Designing a minibinder against a putative pterin-4-alpha-carbinolamine dehydratase

The target is a putative pterin-4-alpha-carbinolamine dehydratase.

Target sequence: MMRLSETEITEELKKIEGWAIKDNKLHKEFQFDSFNQAFGFMTRAAMEIEKMNHHPEWFNVYNRITVDLTTHDAGGITNNDINLARILNSLV

Starting binder sequence: SEEEELERLERLFIRLAEEQARRQGVPVTPRLRRIFKRFFDMTIRTNPEYRRMGREELEDLAERLVSEIKEAEQ

Backbone model:
Amino acid sequence: MMRLSETEITEELKKIEGWAIKDNKLHKEFQFDSFNQAFGFMTRAAMEIEKMNHHPEWFNVYNRITVDLTTHDAGGITNNDINLARILNSLV
Amino acid sequence: SEEEELERLERLFIRLAEEQARRQGVPVTPRLRRIFKRFFDMTIRTNPEYRRMGREELEDLAERLVSEIKEAEQ
Repeated sequence: MMRLSETEITEELKKIEGWAIKDNKLHKEFQFDSFNQAFGFMTRAAMEIEKMNHHPEWFNVYNRITVDLTTHDAGGITNNDINLARILNSLV
Repeated sequence: SEEEELERLERLFIRLAEEQARRQGVPVTPRLRRIFKRFFDMTIRTNPEYRRMGREELEDLAERLVSEIKEAEQ
């Protein structure tokens, strides 16, 4: 898995709504109207993440979820990170 | 220790989720166990609010998790 260049990341960010670069990782905060909605999202996300076998940095408090994506073995952001970002957007 | 507490909590949660899977007619497969572990890592492991849950609350959480998985795979 190859680390993306800054130019490649910039182009991909145009295609994944709400994601940005923070501390050299893809970053997005998801906020739902209720814990029940967040729970459903986290359940479906867990299923997709297991399928991909690509693990986000994840933090949940009540109705908010903070996600940071990077590929540790590559030392940066890869296509796997972009793909997971796209998948997570599709679950909202 | 805190690490031992989290390991105990993980084992308990996964056991409860497997019981819920059996009750709800969801086959307990290695894939399902991996999803349970992933969900635990995304929620309980990282969030102190979840760590204060007693057995009954964890059971309710496991029931909801299995119900959501069943619905999503339908």

All structures and outcomes here are computed rather than measured, with each effect inferred by comparing modelled interfaces.

The first variant, Arg34Met + Arg64Phe, is a large predicted loss against the starting design, which serves as the initial template. In the binder's second helix, Met34 still touches target Glu50 but cannot keep the arginine's salt bridge. In the fourth helix, Phe64 stays against target Asn36 and Phe39 but gives up a hydrogen bond to Asn36. Either missing polar interaction could contribute.

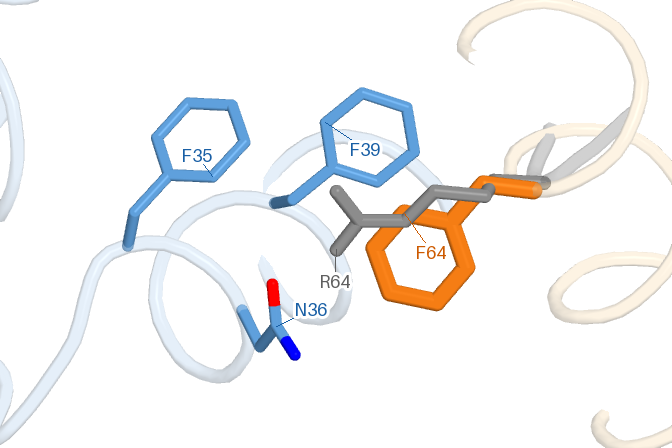
Arg64Phe is shown near target Phe35, Asn36 and Phe39, with the old side chain gray, the new one orange and target residues blue. In every panel, a dashed line is a polar contact in that particular model; a bond that most other predictions lack is treated as absent in the text.

Leu61Met + Arg64Met is a far better predicted binder and becomes the template. Both positions lie in the fourth helix, and both methionines rest against target Phe39, while position 64 leaves target Asn36. Flexible, nonpolar chains may fit around the aromatic ring better than the old pair, although their contributions cannot be separated. The hydrogen bond to Asn36 appears dispensable here.

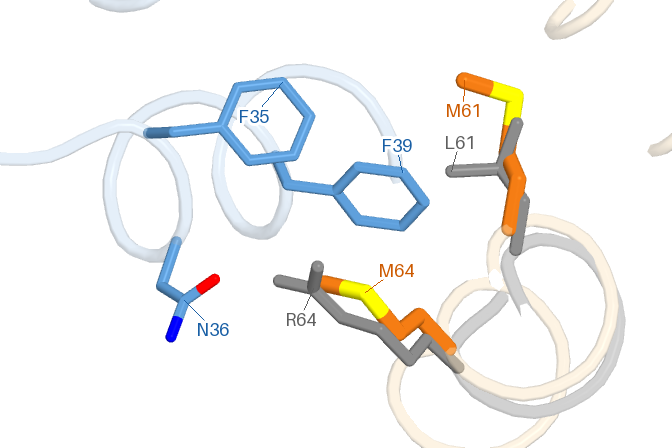
Arg64Met and Leu61Met are shown with target Phe35, Asn36 and Phe39.

With Phe39Trp + Leu65Tyr, predicted affinity is much lower. In the template, binder Phe39 reaches from the second helix to target Phe39, Met42, Thr43 and Ala46, and binder Leu65 shares the Phe39 and Thr43 surface. The variant cannot be placed reliably on the target, so its contacts are unknown. Enlarging both residues may overcrowd this patch.

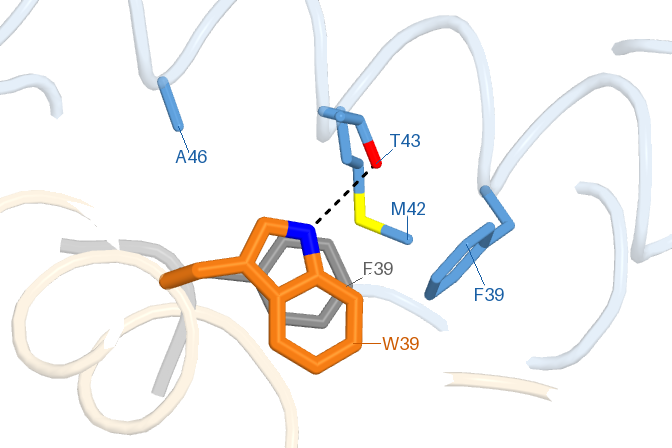
Phe39Trp is shown with target Phe39, Met42, Thr43 and Ala46.

Thr43Asp + Thr46Ser is predicted to destabilize the complex severely. Both sit late in the second helix, where binder Thr43 contacts target Met42 and binder Thr46 grazes target Trp58 and Phe59. No dependable binding arrangement emerges. One plausible cost is putting a carboxylate, which is expensive to strip of water, beside a nonpolar methionine.

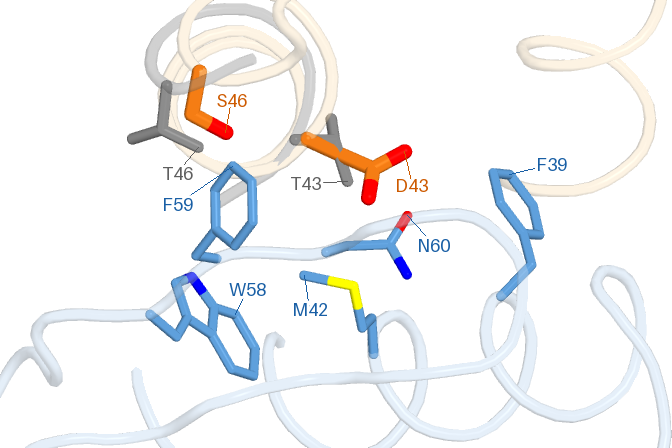
Thr43Asp and Thr46Ser are shown among target Phe39, Met42, Trp58, Phe59 and Asn60.

Arg34Trp + Asn47Val + Ile69Phe also gives a large predicted loss. Binder Arg34 had paired with target Glu50, and Ile69 had leaned on target Met47. Asn47, in the loop after the second helix, had touched target Phe59 and hydrogen-bonded to the backbone of Asn60. The new side chains cannot reproduce the salt bridge or that hydrogen bond, but the modelled complex is too uncertain to show what goes wrong.

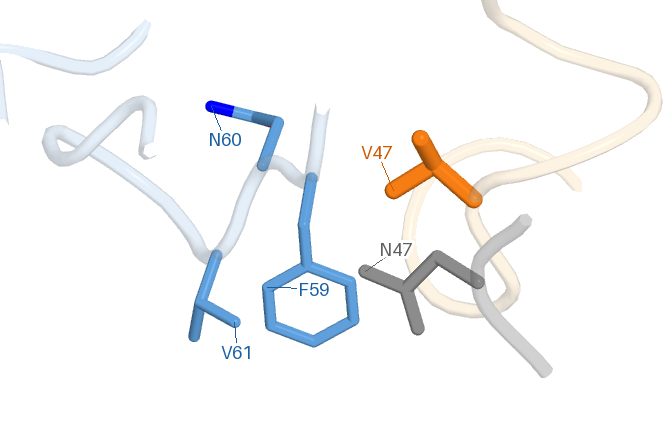
Asn47Val is shown beside target Phe59, Asn60 and Val61.

Phe39Leu + Glu73Gln makes a much poorer predicted binder. Leucine keeps contact with target Phe39, Met42 and Thr43 but falls short of Ala46, and Gln73, near the binder's C-terminus, no longer holds against target Met47. Binder Arg31 also loses its salt bridge to target Glu50, though new ones form elsewhere. A smaller residue at position 39 may leave the nonpolar patch underfilled.

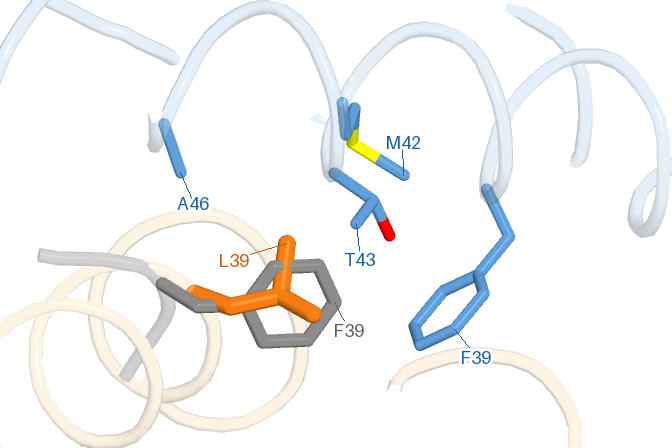
Phe39Leu is shown with target Phe39, Met42, Thr43 and Ala46.

For Thr46Met + Asn47Phe + Met64Ile, predicted affinity falls steeply. Met46 finds no lasting partner, while Ile64 touches target Asn36 and Phe39. Phe47 spreads across target Met42, Trp58, Phe59 and Asn60 but lacks the asparagine's backbone hydrogen bond. Binder Arg31 and Arg34 both lose their salt bridges to target Glu50, which Arg38 takes up. The broader contact at the loop may come at the price of shifting the helix.

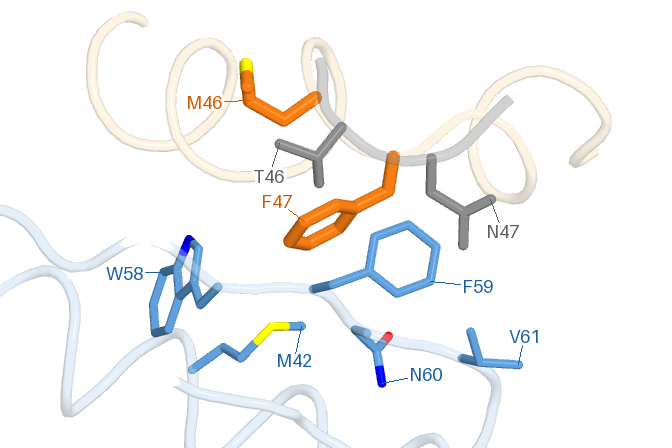
Asn47Phe and Thr46Met are shown with target Met42, Trp58, Phe59, Asn60 and Val61.

Arg38Thr + Glu57Gln + Glu68His brings a predicted gain and is carried forward as the template. In the second helix, Thr38 keeps contact with target Ala46 and Ile49 but gives up the arginine's reach to Glu50 and its hydrogen bonds to Asn53 and His55. In the fourth helix, His68 covers target Phe39, Gly40 and Thr43 as glutamate did and adds a hydrogen bond to Asn36. Position 57 has no stable target contact before or after. Elsewhere, binder Thr46 gains a hydrogen bond to the target Trp58 backbone. Less charge against these largely nonpolar surfaces may be what helps.

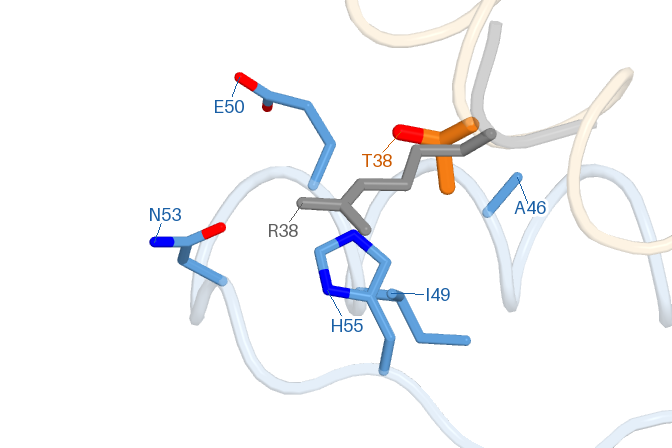
Arg38Thr is shown with target Ala46, Ile49, Glu50, Asn53 and His55.

Asn47Lys + Leu65His is a poorer predicted binder than this new template. Lys47 preserves the hydrogen bond to the target Asn60 backbone but leaves Phe59, and binder Tyr50, in the third helix, loses its hold on Asn60. His65 stays against target Phe39 and Thr43 and even hydrogen-bonds to the threonine. That bond may not repay the cost of putting a polar ring where leucine sat.

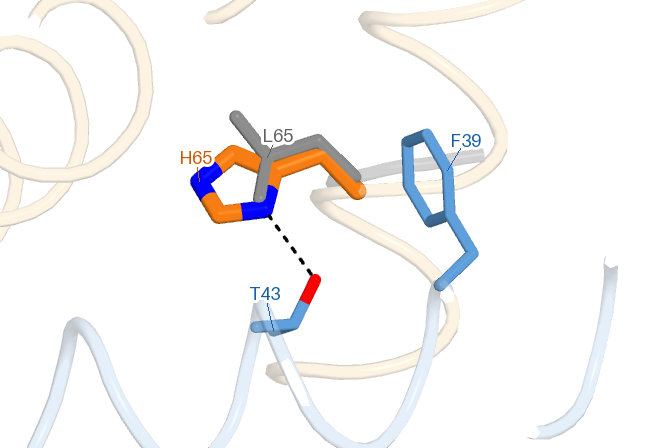
Leu65His is shown with target Phe39 and Thr43.

Leu65Lys + Ala72Val lowers predicted affinity sharply. The template's Leu65 meets target Phe39 and Thr43, and Ala72, further along the fourth helix, sits against target Arg44 and Met47. The variant's position on the target is unresolved. Burying a lysine charge could be costly, and branched valine may fit less well than alanine.

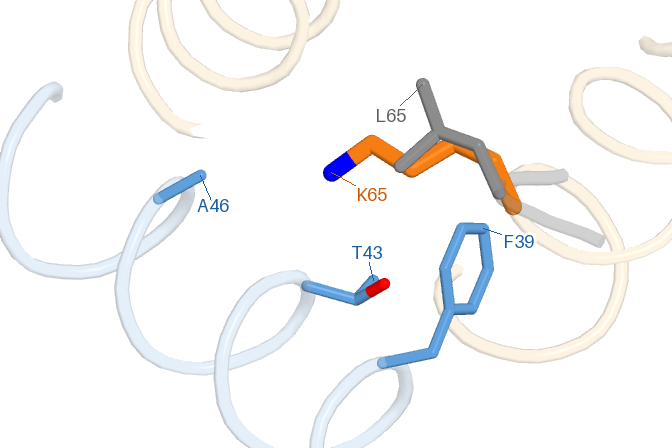
Leu65Lys is shown with target Phe39, Thr43 and Ala46.

Arg34Trp + Phe39Arg is predicted to destabilize the complex greatly. It removes a salt-bridge partner of target Glu50 and places a charge at the position facing target Phe39, Met42, Thr43 and Ala46. No trustworthy contacts can be read, but the chemistry looks mismatched at both sites, with an aromatic ring offered to an acid and an arginine to a mostly nonpolar patch.

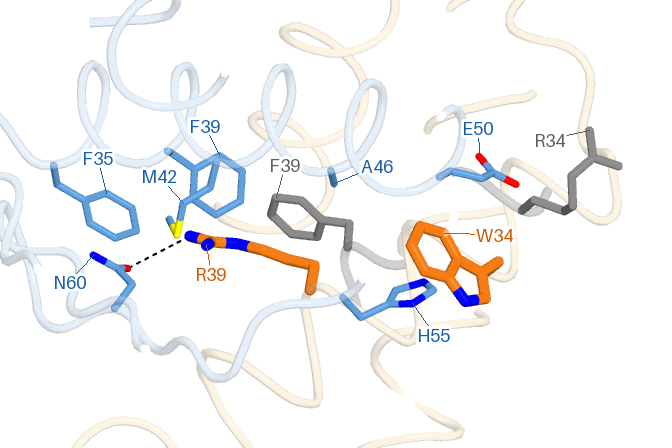
Phe39Arg and Arg34Trp are shown with target Phe35, Phe39, Met42, Ala46, Glu50, His55 and Asn60.

A large predicted loss also follows Phe39Arg + Leu65Pro + Ala72His, again without a credible docked structure. Both binder residues that shared target Phe39 and Thr43 from positions 39 and 65 are replaced, and histidine adds bulk opposite target Arg44 and Met47. Proline lacks the backbone NH that a helix needs, so it may disturb the binder's own fold too.

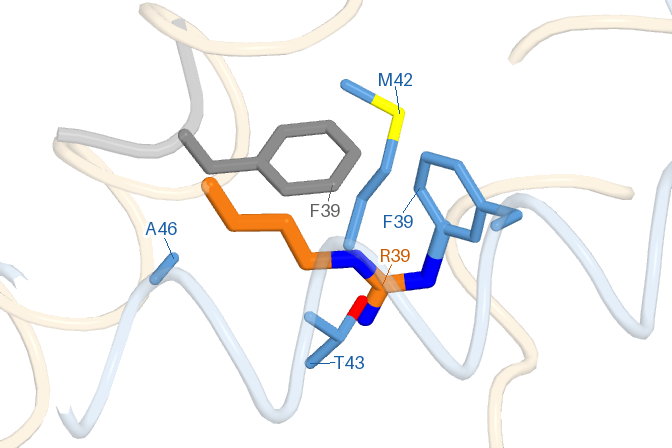
Phe39Arg is shown with target Phe39, Met42, Thr43 and Ala46.

Thr38Arg + His68Tyr + Ala72Glu yields a much poorer predicted binder. Arg38 recovers its hydrogen bonds to target Asn53 and His55. Tyr68 covers target Phe39, Gly40 and Thr43 and bonds to the Asn36 backbone, while Glu72 touches target Arg44 and Met47 without forming a salt bridge. The contacts look intact and do not explain the result, a reminder that added hydrogen bonds need not improve a prediction.

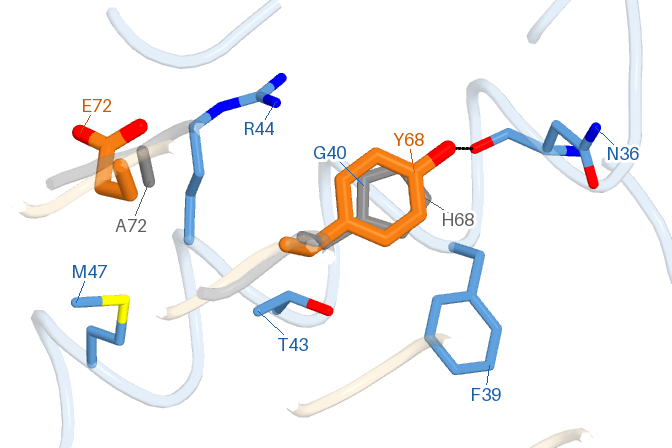
His68Tyr and Ala72Glu are shown with target Asn36, Phe39, Gly40, Thr43, Arg44 and Met47.

With Arg34Pro + Phe39Pro + Met42Phe, predicted affinity drops a long way. Pro34 cannot form the salt bridge to target Glu50, and Pro39 retains only target Phe39 from its former patch. Binder Met42 had touched target Ala45, Ala46, Ile49 and Trp58; phenylalanine keeps Trp58 but moves toward target Met42 and Asn60. The prolines probably distort the second helix, so this says little about Phe42 itself.

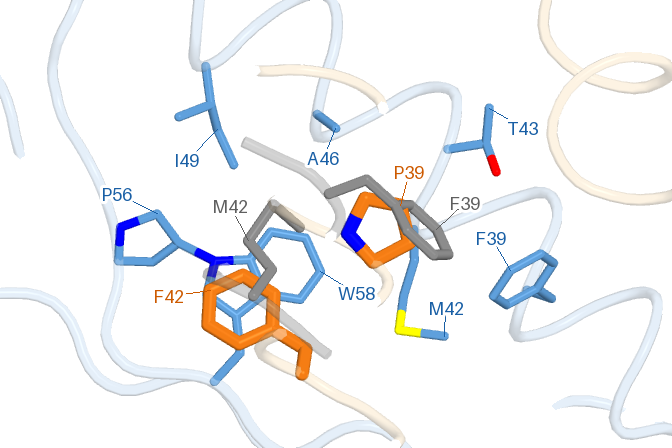
Met42Phe and Phe39Pro are shown with target Phe39, Met42, Thr43, Ala46, Ile49, Pro56 and Trp58.

Asn47Ile + Leu65Val + Glu73Asp is a predicted loss. Ile47 lies against target Phe59 and Asn60 but has no side-chain group to bond with the backbone there. Val65 keeps target Phe39 and loses Thr43, and Asp73 only skims target Met47. The shorter side chains in the fourth helix seem to leave gaps, though the loop change could matter as much.

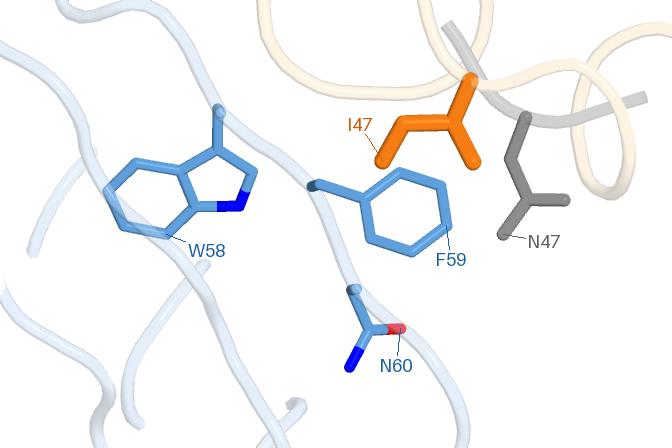
Asn47Ile is shown beside target Trp58, Phe59 and Asn60.

Thr38Ser + Leu65Ala is predicted to destabilize the complex substantially. Without threonine's methyl group, Ser38 loses target Ile49 and merely brushes Ala46 and His55. Ala65 retains target Phe39 but not Thr43. Both mutations remove nonpolar bulk, which suggests that at least one of these sites needs filling.

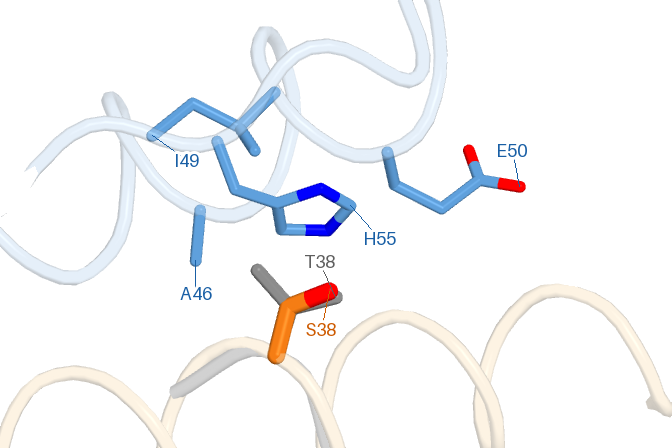
Thr38Ser is shown with target Ala46, Ile49, Glu50 and His55.

Predicted affinity is lower for Arg31Ser + Ala72Arg. Early in the second helix, Ser31 is left with a faint contact to target Glu50 in place of a salt bridge. Arg72 keeps alanine's contacts and gains a salt bridge to target Glu48, but it also brings its positive charge close to target Arg44. The new pairing apparently fails to offset the lost one and the likely repulsion.

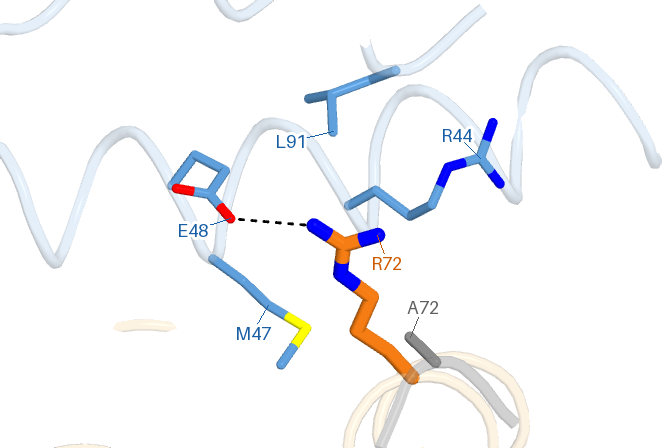
Ala72Arg is shown with target Arg44, Met47, Glu48 and Leu91.

Tyr50Val + Gly54Pro + Met64Arg is likewise a poorer predicted binder. Binder Tyr50 had rested on target Asn60 and hydrogen-bonded to it, whereas valine makes no consistent target contact. Arg64 touches target Phe35 and Phe39 as methionine did, but returns a charge to that aromatic surface. Loop position 54 stays off the target, so any effect of its proline is probably indirect.

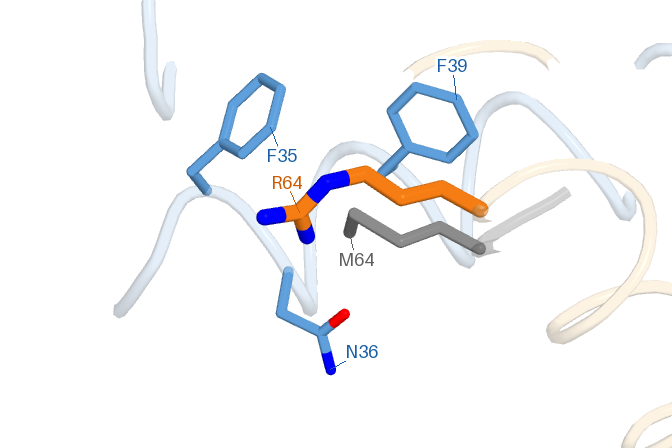
Met64Arg is shown with target Phe35, Asn36 and Phe39.

Thr38Ile + His68Phe is predicted to stabilize the complex and becomes the template. Ile38 keeps target Ala46 and Ile49 and extends to Glu50 and His55. Phe68 lies over target Phe39, Gly40 and Thr43, where glycine's lack of a side chain leaves room for a ring. The hydrogen bonds from binder position 68 to target Asn36 and from binder Thr46 to target Trp58 both disappear. Better nonpolar coverage plausibly outweighs them, though neither mutation is tested alone.

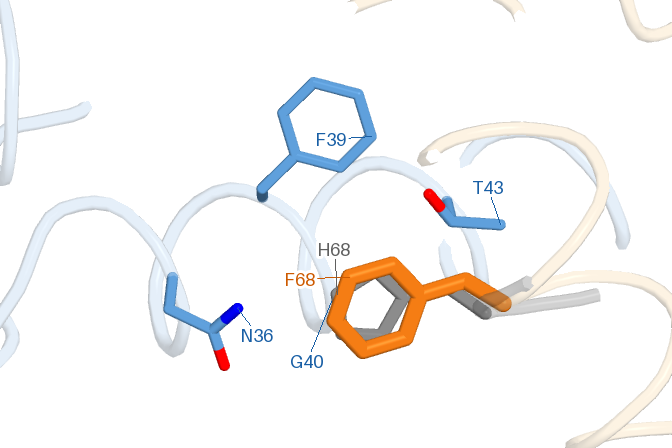
His68Phe is shown with target Asn36, Phe39, Gly40 and Thr43.

This template is the best design overall. It carries Arg38Ile + Glu57Gln + Leu61Met + Arg64Met + Glu68Phe, has a confidently modelled interface and is a far better predicted binder than the starting design.

Final binder sequence: SEEEELERLERLFIRLAEEQARRQGVPVTPRLRRIFKIFFDMTIRTNPEYRRMGREQLEDMAEMLVSFIKEAEQ

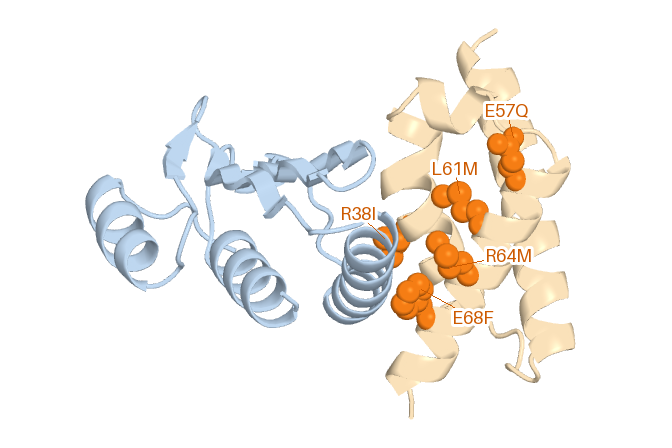
The whole final complex is shown with the target pale blue, the binder pale orange and side chains that differ from the start as orange spheres.

The predictions favor a binder that covers the target helix from Phe39 to Ile49 with well-fitted nonpolar side chains. Binder Phe39 and Leu65 sit at the center, against target Phe39 and Thr43, with methionines at 61 and 64 and phenylalanine at 68 around them. Binder Ile38 and Met42 extend the surface toward target Ile49 and Trp58, and Thr43 meets target Met42. Binder Ile35, Ile69, a small Ala72 and Glu73 gather around target Met47.

At the edges, the predictions favor specific polar partners: binder Arg31 and Arg34 for target Glu50, and binder Asn47 and Tyr50 for the backbone and surroundings of target Asn60. They disfavor charge on the nonpolar face, larger or smaller replacements at binder positions 39 and 65, prolines within the contacting helices, and trading nonpolar fit for extra hydrogen bonds. Because every variant combines mutations, these preferences are inferences from recurring patterns, and the worth of any single residue remains uncertain.